Q: The target is the bacterial flagellar protein FliJ, with this sequence: MSTEEFRLDALLKLRKKEANLQQGKMNACIRRLEEQHQEMDRTNQEYNAVVTLLREEDQIGATLSELMVHRRYLERMRDLAKQQGELSDALAADLEQVRGHVIEAIQRCRAVEKLKERFVERESERAERSEQRFVDAETSARFAAVIQAESA

The starting minibinder is: MKLTEELKKIVKIIDSSVQRRMSQAKRAKNTPGYEKFAKVAGSEVPAAPEMLALILKLLRKIEKKE

Backbone model:
Amino acid sequence: MSTEEFRLDALLKLRKKEANLQQGKMNACIRRLEEQHQEMDRTNQEYNAVVTLLREEDQIGATLSELMVHRRYLERMRDLAKQQGELSDALAADLEQVRGHVIEAIQRCRAVEKLKERFVERESERAERSEQRFVDAETSARFAAVIQAESA
Amino acid sequence: MKLTEELKKIVKIIDSSVQRRMSQAKRAKNTPGYEKFAKVAGSEVPAAPEMLALILKLLRKIEKKE
Repeated sequence: MSTEEFRLDALLKLRKKEANLQQGKMNACIRRLEEQHQEMDRTNQEYNAVVTLLREEDQIGATLSELMVHRRYLERMRDLAKQQGELSDALAADLEQVRGHVIEAIQRCRAVEKLKERFVERESERAERSEQRFVDAETSARFAAVIQAESA
Repeated sequence: MKLTEELKKIVKIIDSSVQRRMSQAKRAKNTPGYEKFAKVAGSEVPAAPEMLALILKLLRKIEKKE
């Protein structure tokens, strides 16, 4: 392996390591977004359960003070759901940004792969030219030896 | 499902949700860049004791009638 090919292989390894790092970051963003959606589902379940409780309170004859505690809790749950939605939007934006970094890292890998392909092709061409020169030199040496033998 | 069982289910849902949000807030504090997430997870916790107390009162009312 030539020194130049070794350097290209080392660079390719580095670029693949960078791409793997960005993919790991993207997977973490995806996991966080999925976890946030699960929390939003749980908030919705709790909200619906509390709404059901409010209907039962009317049938039992709850006091105004008790109804106000219940309604205050529902209001805070609506505020929580809104904040969870805003966080979900921020996480989705983070994911989109990291996805762009993954694409860039892959493109850098492809660029190095192309440089390596060109280098290997040029080395193959040089090797073919060297083989032809060797064959030509061997033919010339045999011809020269024949001429010398005739002079003797 | 009886009203008493439904109220017990609601208590479990609220308690589980609060515990999960507290745990999530704690984890987020230890992760750079997630400070807003920790704030959101903890923002509703102070109201949960009032709601749990109300549910317990209603449960006692129902048990007395039965």

A: Every structure and every effect on binding described here comes from computation, not from experiment.

Q: What is the expected binding outcome of Arg21Ile + Phe37Met?

A: Probably diminished binding, so the starting design remains the reference. In the binder's first helix, Arg21 forms a salt bridge with target Glu46 and rests against Leu80; in its second, Phe37 lies against target Leu87. The variant has no reliably predicted pose. Losing the charge pair is a plausible cause, but the two mutations cannot be separated.

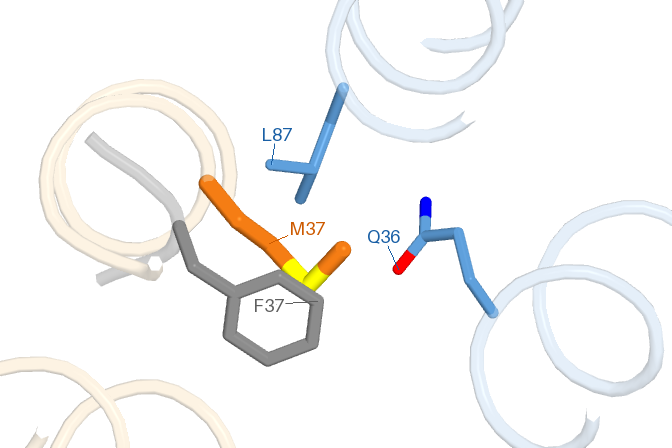
Phe37Met, overlaid on the reference pose near target Gln36 and Leu87, with the old side chain gray, the new one orange and target residues blue. These views use one predicted model apiece and draw its polar contacts as dashes; the discussion ignores those that don't recur across predictions.

Q: If you tried Leu3Tyr, what would you anticipate for binding?

A: Essentially no predicted change. Near the start of the first helix, Leu3 leans on target Glu56. Tyrosine keeps that contact, hydrogen-bonds to the Glu56 backbone and reaches Ile60. Binder Ile62 loses its own contact with Ile60, however, so the gain may amount to a swap.

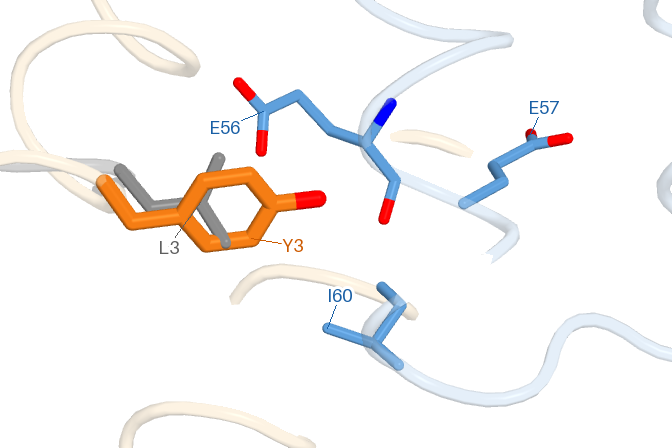
Leu3Tyr with target Glu56, Glu57 and Ile60.

Q: Verdict on Ala28Tyr?

A: Predicted to be beneficial, and it becomes the reference. Ala28, in the first helix, has no consistent target contact, and tyrosine only grazes target Arg32 and Leu91. Elsewhere, binder Phe37 gains target Ala90 and binder Val40 gains target Leu87, while binder Gln24 leaves target Glu39. The ring may help indirectly, by settling nearby residues against this nonpolar patch.

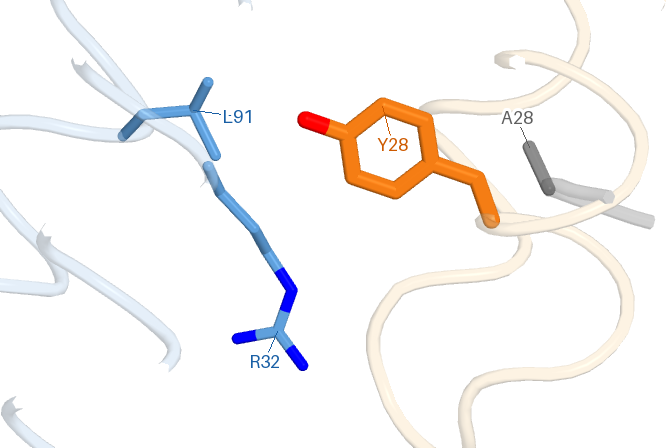
Ala28Tyr with target Arg32 and Leu91.

Q: What outcome is expected from Ala47Tyr?

A: Probably unchanged binding. Ala47, in the second helix, sits against target Tyr73, and the larger ring also reaches Arg76. Other contacts are traded: binder Arg21 gains a salt bridge to target Glu39, for instance, while binder Ser43 loses a hydrogen bond to target Gln83.

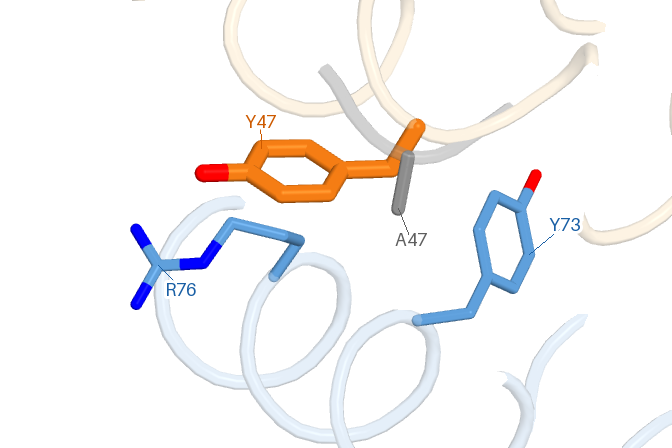
Ala47Tyr with target Tyr73 and Arg76.

Q: And if you tried Ala47His?

A: Again, essentially no predicted change. Histidine meets target Tyr73 and Arg76 and hydrogen-bonds to the arginine, but binder Ser43 again loses its bond to target Gln83. The site seems to accommodate rings without rewarding them, and the reference keeps alanine.

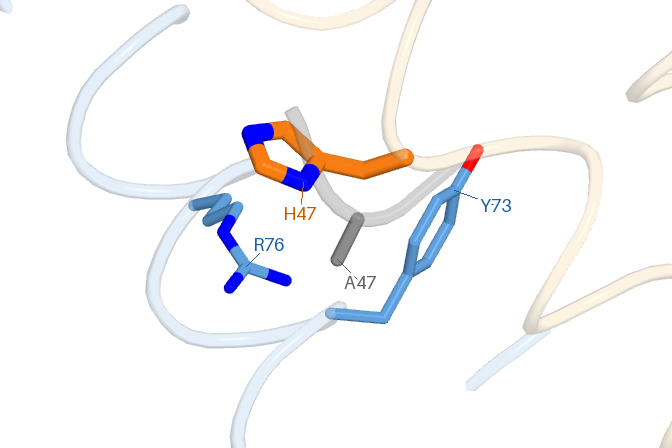
Ala47His with target Tyr73 and Arg76.

Q: Verdict on Met51Trp?

A: Detrimental, by prediction. Met51, in the second helix, nestles among target Leu53, His70 and Tyr73. Tryptophan adds Val50, Val69 and a hydrogen bond to His70, but gives up Leu53, and binder Ala47 loses target Tyr73. A flexible methionine probably fits this space better than a broad, rigid ring.

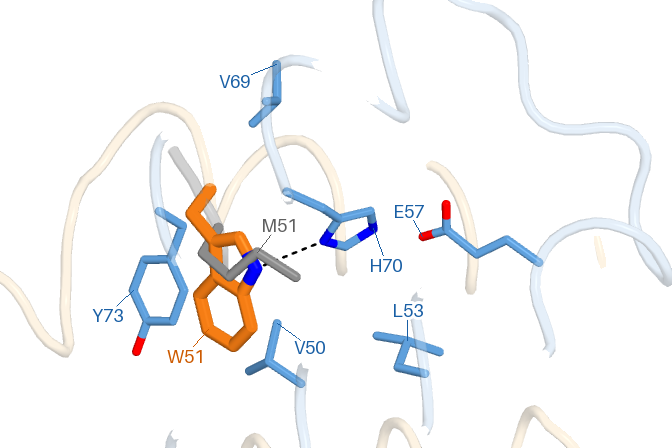
Met51Trp with target Val50, Leu53, Glu57, Val69, His70 and Tyr73.

Q: What is the expected outcome of Leu3Ala + Ala48Gly?

A: Probably diminished binding. In the current reference, Leu3 contacts target Glu56 and Ile60, whereas alanine only brushes Glu56. Binder position 48 skims target Tyr73 either way, but glycine tends to destabilize helices. Lost packing, a looser second helix or both could be responsible.

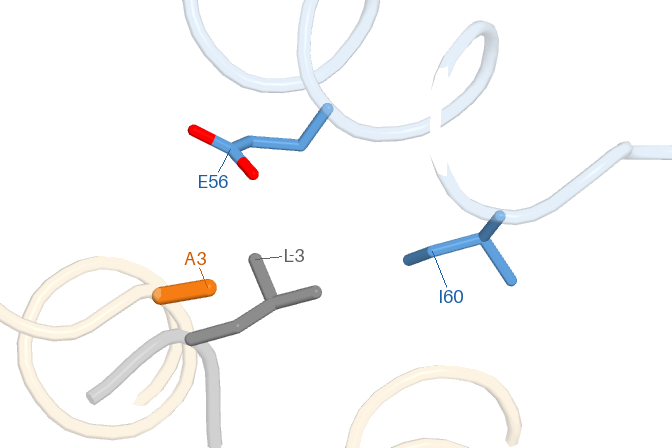
Leu3Ala with target Glu56 and Ile60.

Q: What would you anticipate from Ser17Leu?

A: A predicted decline. Ser17, in the first helix, hydrogen-bonds to target Glu46. Leucine cannot make that bond and has only glancing contact with target Glu39, Thr43 and Glu46. A bulky, greasy side chain seems ill suited to this polar, acidic stretch.

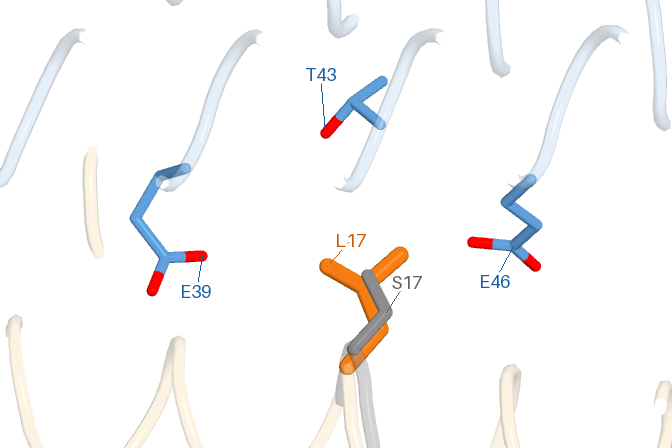
Ser17Leu with target Glu39, Thr43 and Glu46.

Q: Verdict on Leu58Trp?

A: Beneficial in the predictions, so it joins Tyr28 in the reference. Leu58, late in the second helix, rests on target Glu57. Tryptophan instead spreads across target Ile60, Ala62, Glu66 and His70 and hydrogen-bonds to Glu66. Binder Glu6 also gains a hydrogen bond to target Thr52, though binder Lys61 loses its salt bridge to target Glu66. There appears to be room here for a large ring that offers both nonpolar surface and a hydrogen-bond donor.

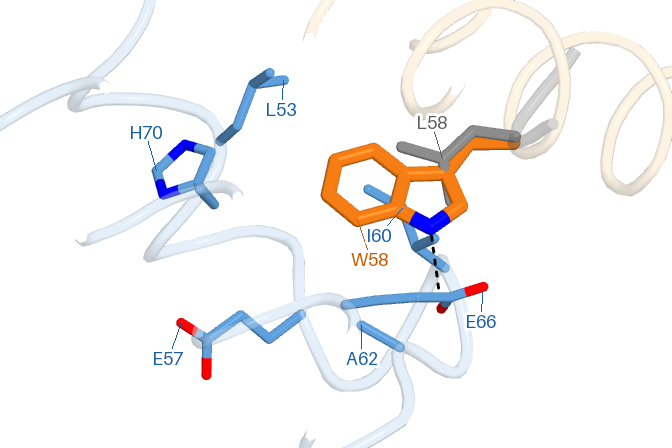
Leu58Trp with target Leu53, Glu57, Ile60, Ala62, Glu66 and His70.

Q: What binding outcome is expected for Lys65Arg?

A: Probably unchanged binding. Lys65, at the end of the second helix, hardly meets target Gln59. Arginine hydrogen-bonds to the backbone of target Gln59 and Ile60, but bonds at an exposed edge compete with water, which may explain why they add so little.

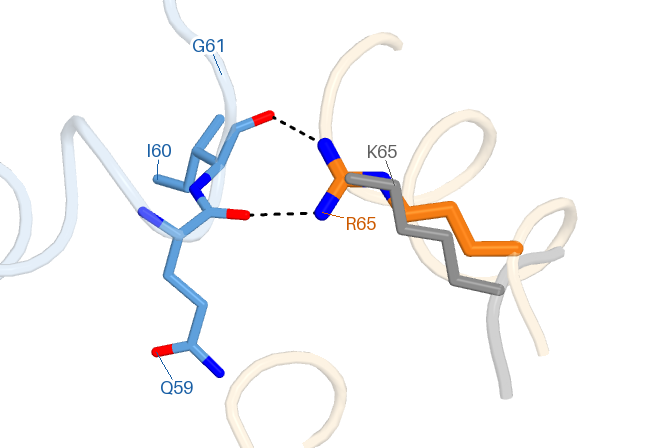
Lys65Arg with target Gln59, Ile60 and Gly61.

Q: If you tried Tyr34Phe + Lys61Asn, what would you anticipate?

A: Essentially no predicted change. Tyr34, in the binder's loop, contacts target Arg32 and Leu91 and hydrogen-bonds to Asp94; phenylalanine, lacking the hydroxyl, keeps only Arg32. In the second helix, Lys61 bonds to the backbone of target Ile60 and Gly61, while the shorter asparagine finds no regular partner. These bonds appear dispensable, though the contacts do not show why.

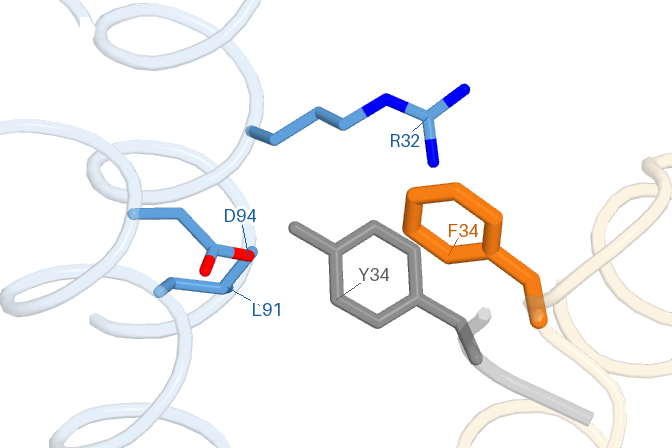
Tyr34Phe with target Arg32, Leu91 and Asp94.

Q: Verdict on Pro32Lys?

A: Predicted to be neutral. Neither proline nor lysine at this binder loop position makes lasting contact with the target, and the loop apparently manages without proline's rigidity.

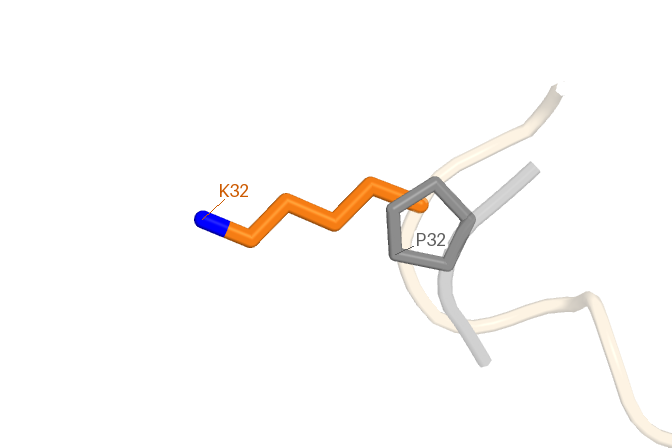
Pro32Lys, with the old binder overlaid on the new pose and no target residue close enough to draw.

Q: What is the expected outcome of Ala41Trp + Lys65Ile?

A: Probably unchanged binding. Ala41, in the second helix, has no regular target contact, while tryptophan reaches target Gln36, Leu80, Gln84 and Leu87. Isoleucine at 65 drops the faint contact with target Gln59, and binder Gln24 loses its hydrogen bond to target Gln36. The ring's gains may be offset by these losses.

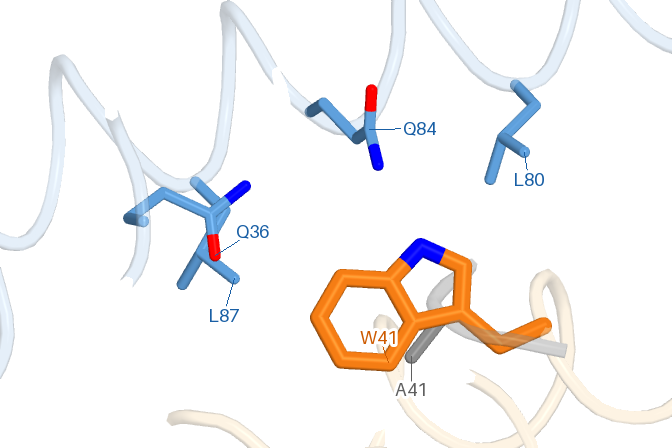
Ala41Trp with target Gln36, Leu80, Gln84 and Leu87.

Q: What would you anticipate from Arg20Ser + Glu44Ser?

A: A predicted improvement, and both mutations enter the reference. Arg20, in the first helix, forms a salt bridge with target Glu39 but lies close to the like-charged target Arg42. Serine hydrogen-bonds to both. In the second helix, Glu44 only skims target Arg76 and Leu80, whereas serine sits against Leu80. Binder Ser17 now touches target Glu46 without its hydrogen bond. Relief of repulsion and a closer fit are plausible reasons, but neither mutation can be credited alone.

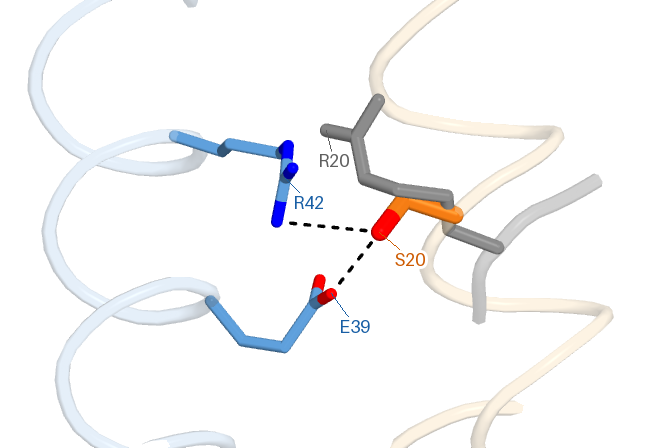
Arg20Ser with target Glu39 and Arg42.

Q: Verdict on Ile55Leu?

A: Neutral, as modelled. Ile55, in the second helix, lies against target Leu53. Leucine makes lighter contact, and binder Ser17 slips away from target Glu46. Keeping the same size and nonpolar character seems sufficient here.

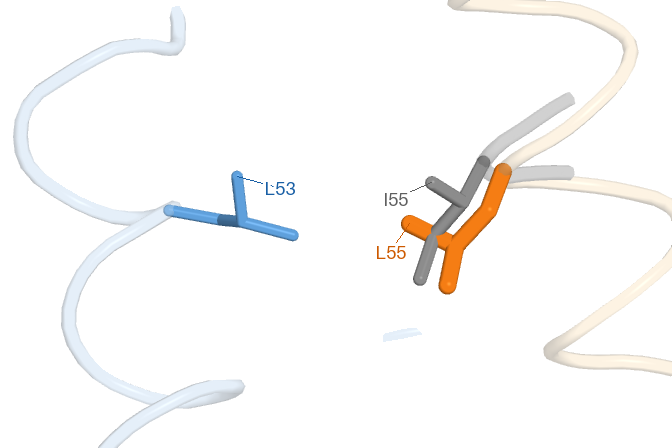
Ile55Leu with target Leu53.

Q: What outcome is expected from Ile10Leu + Phe37Val?

A: Probably unchanged binding. In the first helix, leucine keeps Ile10's contacts with target Ala49 and Leu53 and adds Val50, which binder Ile14 loses. Valine at 37 keeps target Leu87 but loses Leu91. Both sites remain nonpolar, which may be what matters most.

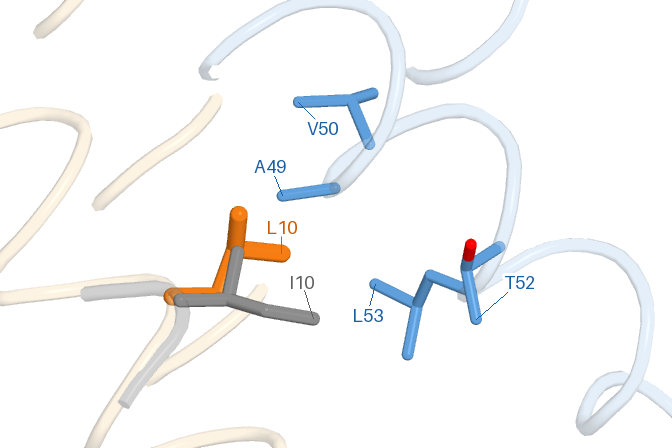
Ile10Leu with target Ala49, Val50, Thr52 and Leu53.

Q: If you tried Ile14Ser, what would you anticipate?

A: A large predicted decline. Ile14, in the middle of the first helix, presses against target Glu46 and Val50. With serine, the binder's placement becomes uncertain, so its new contacts cannot be trusted. A small polar group probably leaves a gap where nonpolar bulk supports the interface or the binder's own fold.

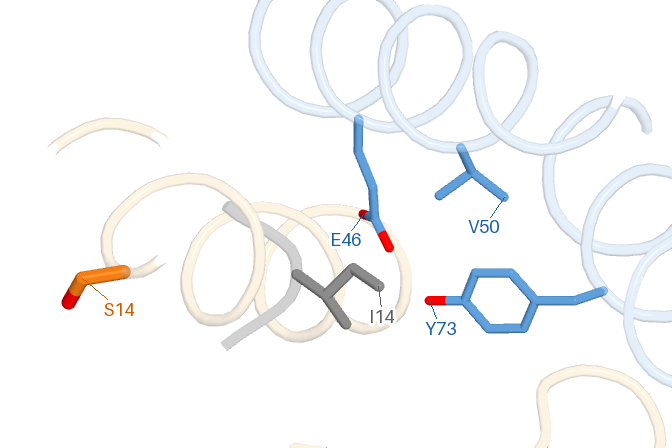
Ile14Ser, overlaid on the reference pose near target Glu46, Val50 and Tyr73.

Q: Verdict on Gln24Ile?

A: Predicted to be neutral. Gln24, in the first helix, hydrogen-bonds to target Gln36. Isoleucine instead leans on target Glu39, and binder Ser17 gains contact with target Arg42. Packing seems to replace the polar bond at about equal value.

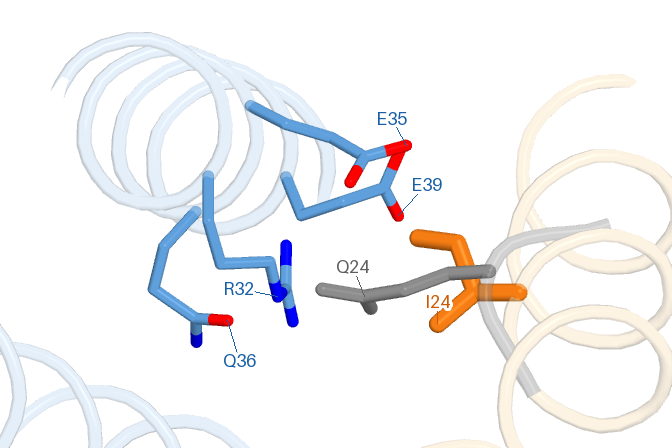
Gln24Ile with target Arg32, Glu35, Gln36 and Glu39.

Q: What is the expected outcome of Phe37Tyr?

A: Probably unchanged binding. Phe37 covers target Leu87 and Leu91, and tyrosine keeps only Leu87. Binder Tyr28 shifts from target Arg32 to Leu87, and binder Ser43 gains a hydrogen bond to target Gln83. The patch seems to absorb the added hydroxyl through small rearrangements.

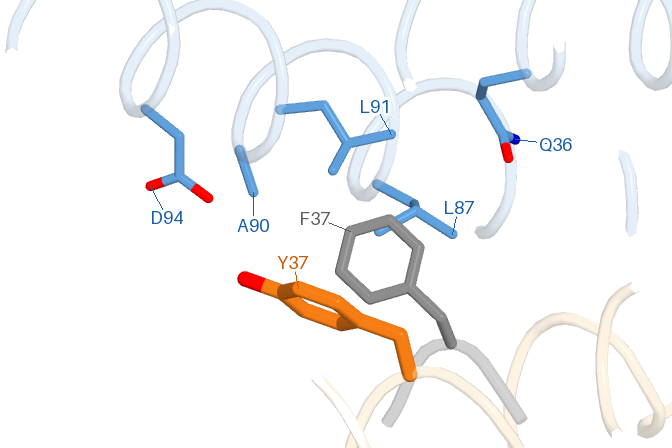
Phe37Tyr with target Gln36, Leu87, Ala90, Leu91 and Asp94.

Q: Which design is best overall?

A: The one carrying Arg20Ser + Ala28Tyr + Glu44Ser + Leu58Trp. It is predicted to bind far better than the starting design, and its interface is modelled with confidence.

Its sequence is: MKLTEELKKIVKIIDSSVQSRMSQAKRYKNTPGYEKFAKVAGSSVPAAPEMLALILKWLRKIEKKE

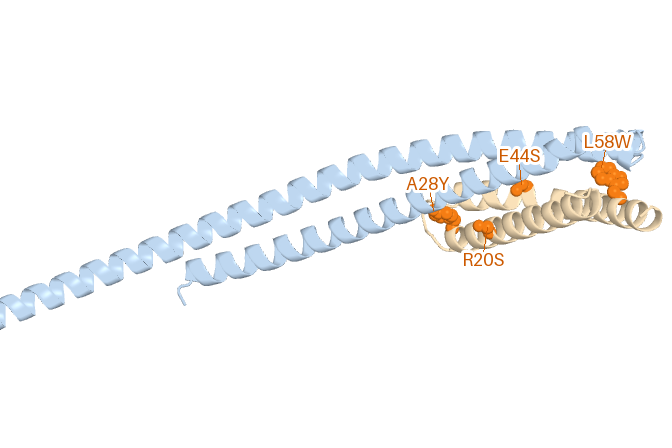
The final complex, with the target pale blue, the binder pale orange and side chains that differ from the start as orange spheres.

Q: What does this target want from a binder?

A: The predictions favor a nonpolar strip facing target Ala49, Val50, Leu53, His70 and Tyr73, supplied by binder Ile10, Ile14, Met51 and Ile55, with the clearest evidence for Ile14. At one end, they favor tryptophan at binder 58, against target Ile60 and Glu66. At the other, they favor tyrosine at binder 28 near target Arg32, while binder 37 can cover target Leu87 with an aromatic or a smaller nonpolar side chain.

Facing target Glu39, Arg42 and Glu46, they favor small polar residues at binder 17 and 20, the latter tested only together with serine at 44. Binder Arg21 keeps its salt bridge to target Glu46 and looks worth retaining, though it is never changed alone.

They argue against serine at binder 14, leucine at 17, tryptophan at 51, and shrinking 3 and 48 together. Extra hydrogen bonds at the rim and rings at binder 47 bring no clear predicted gain.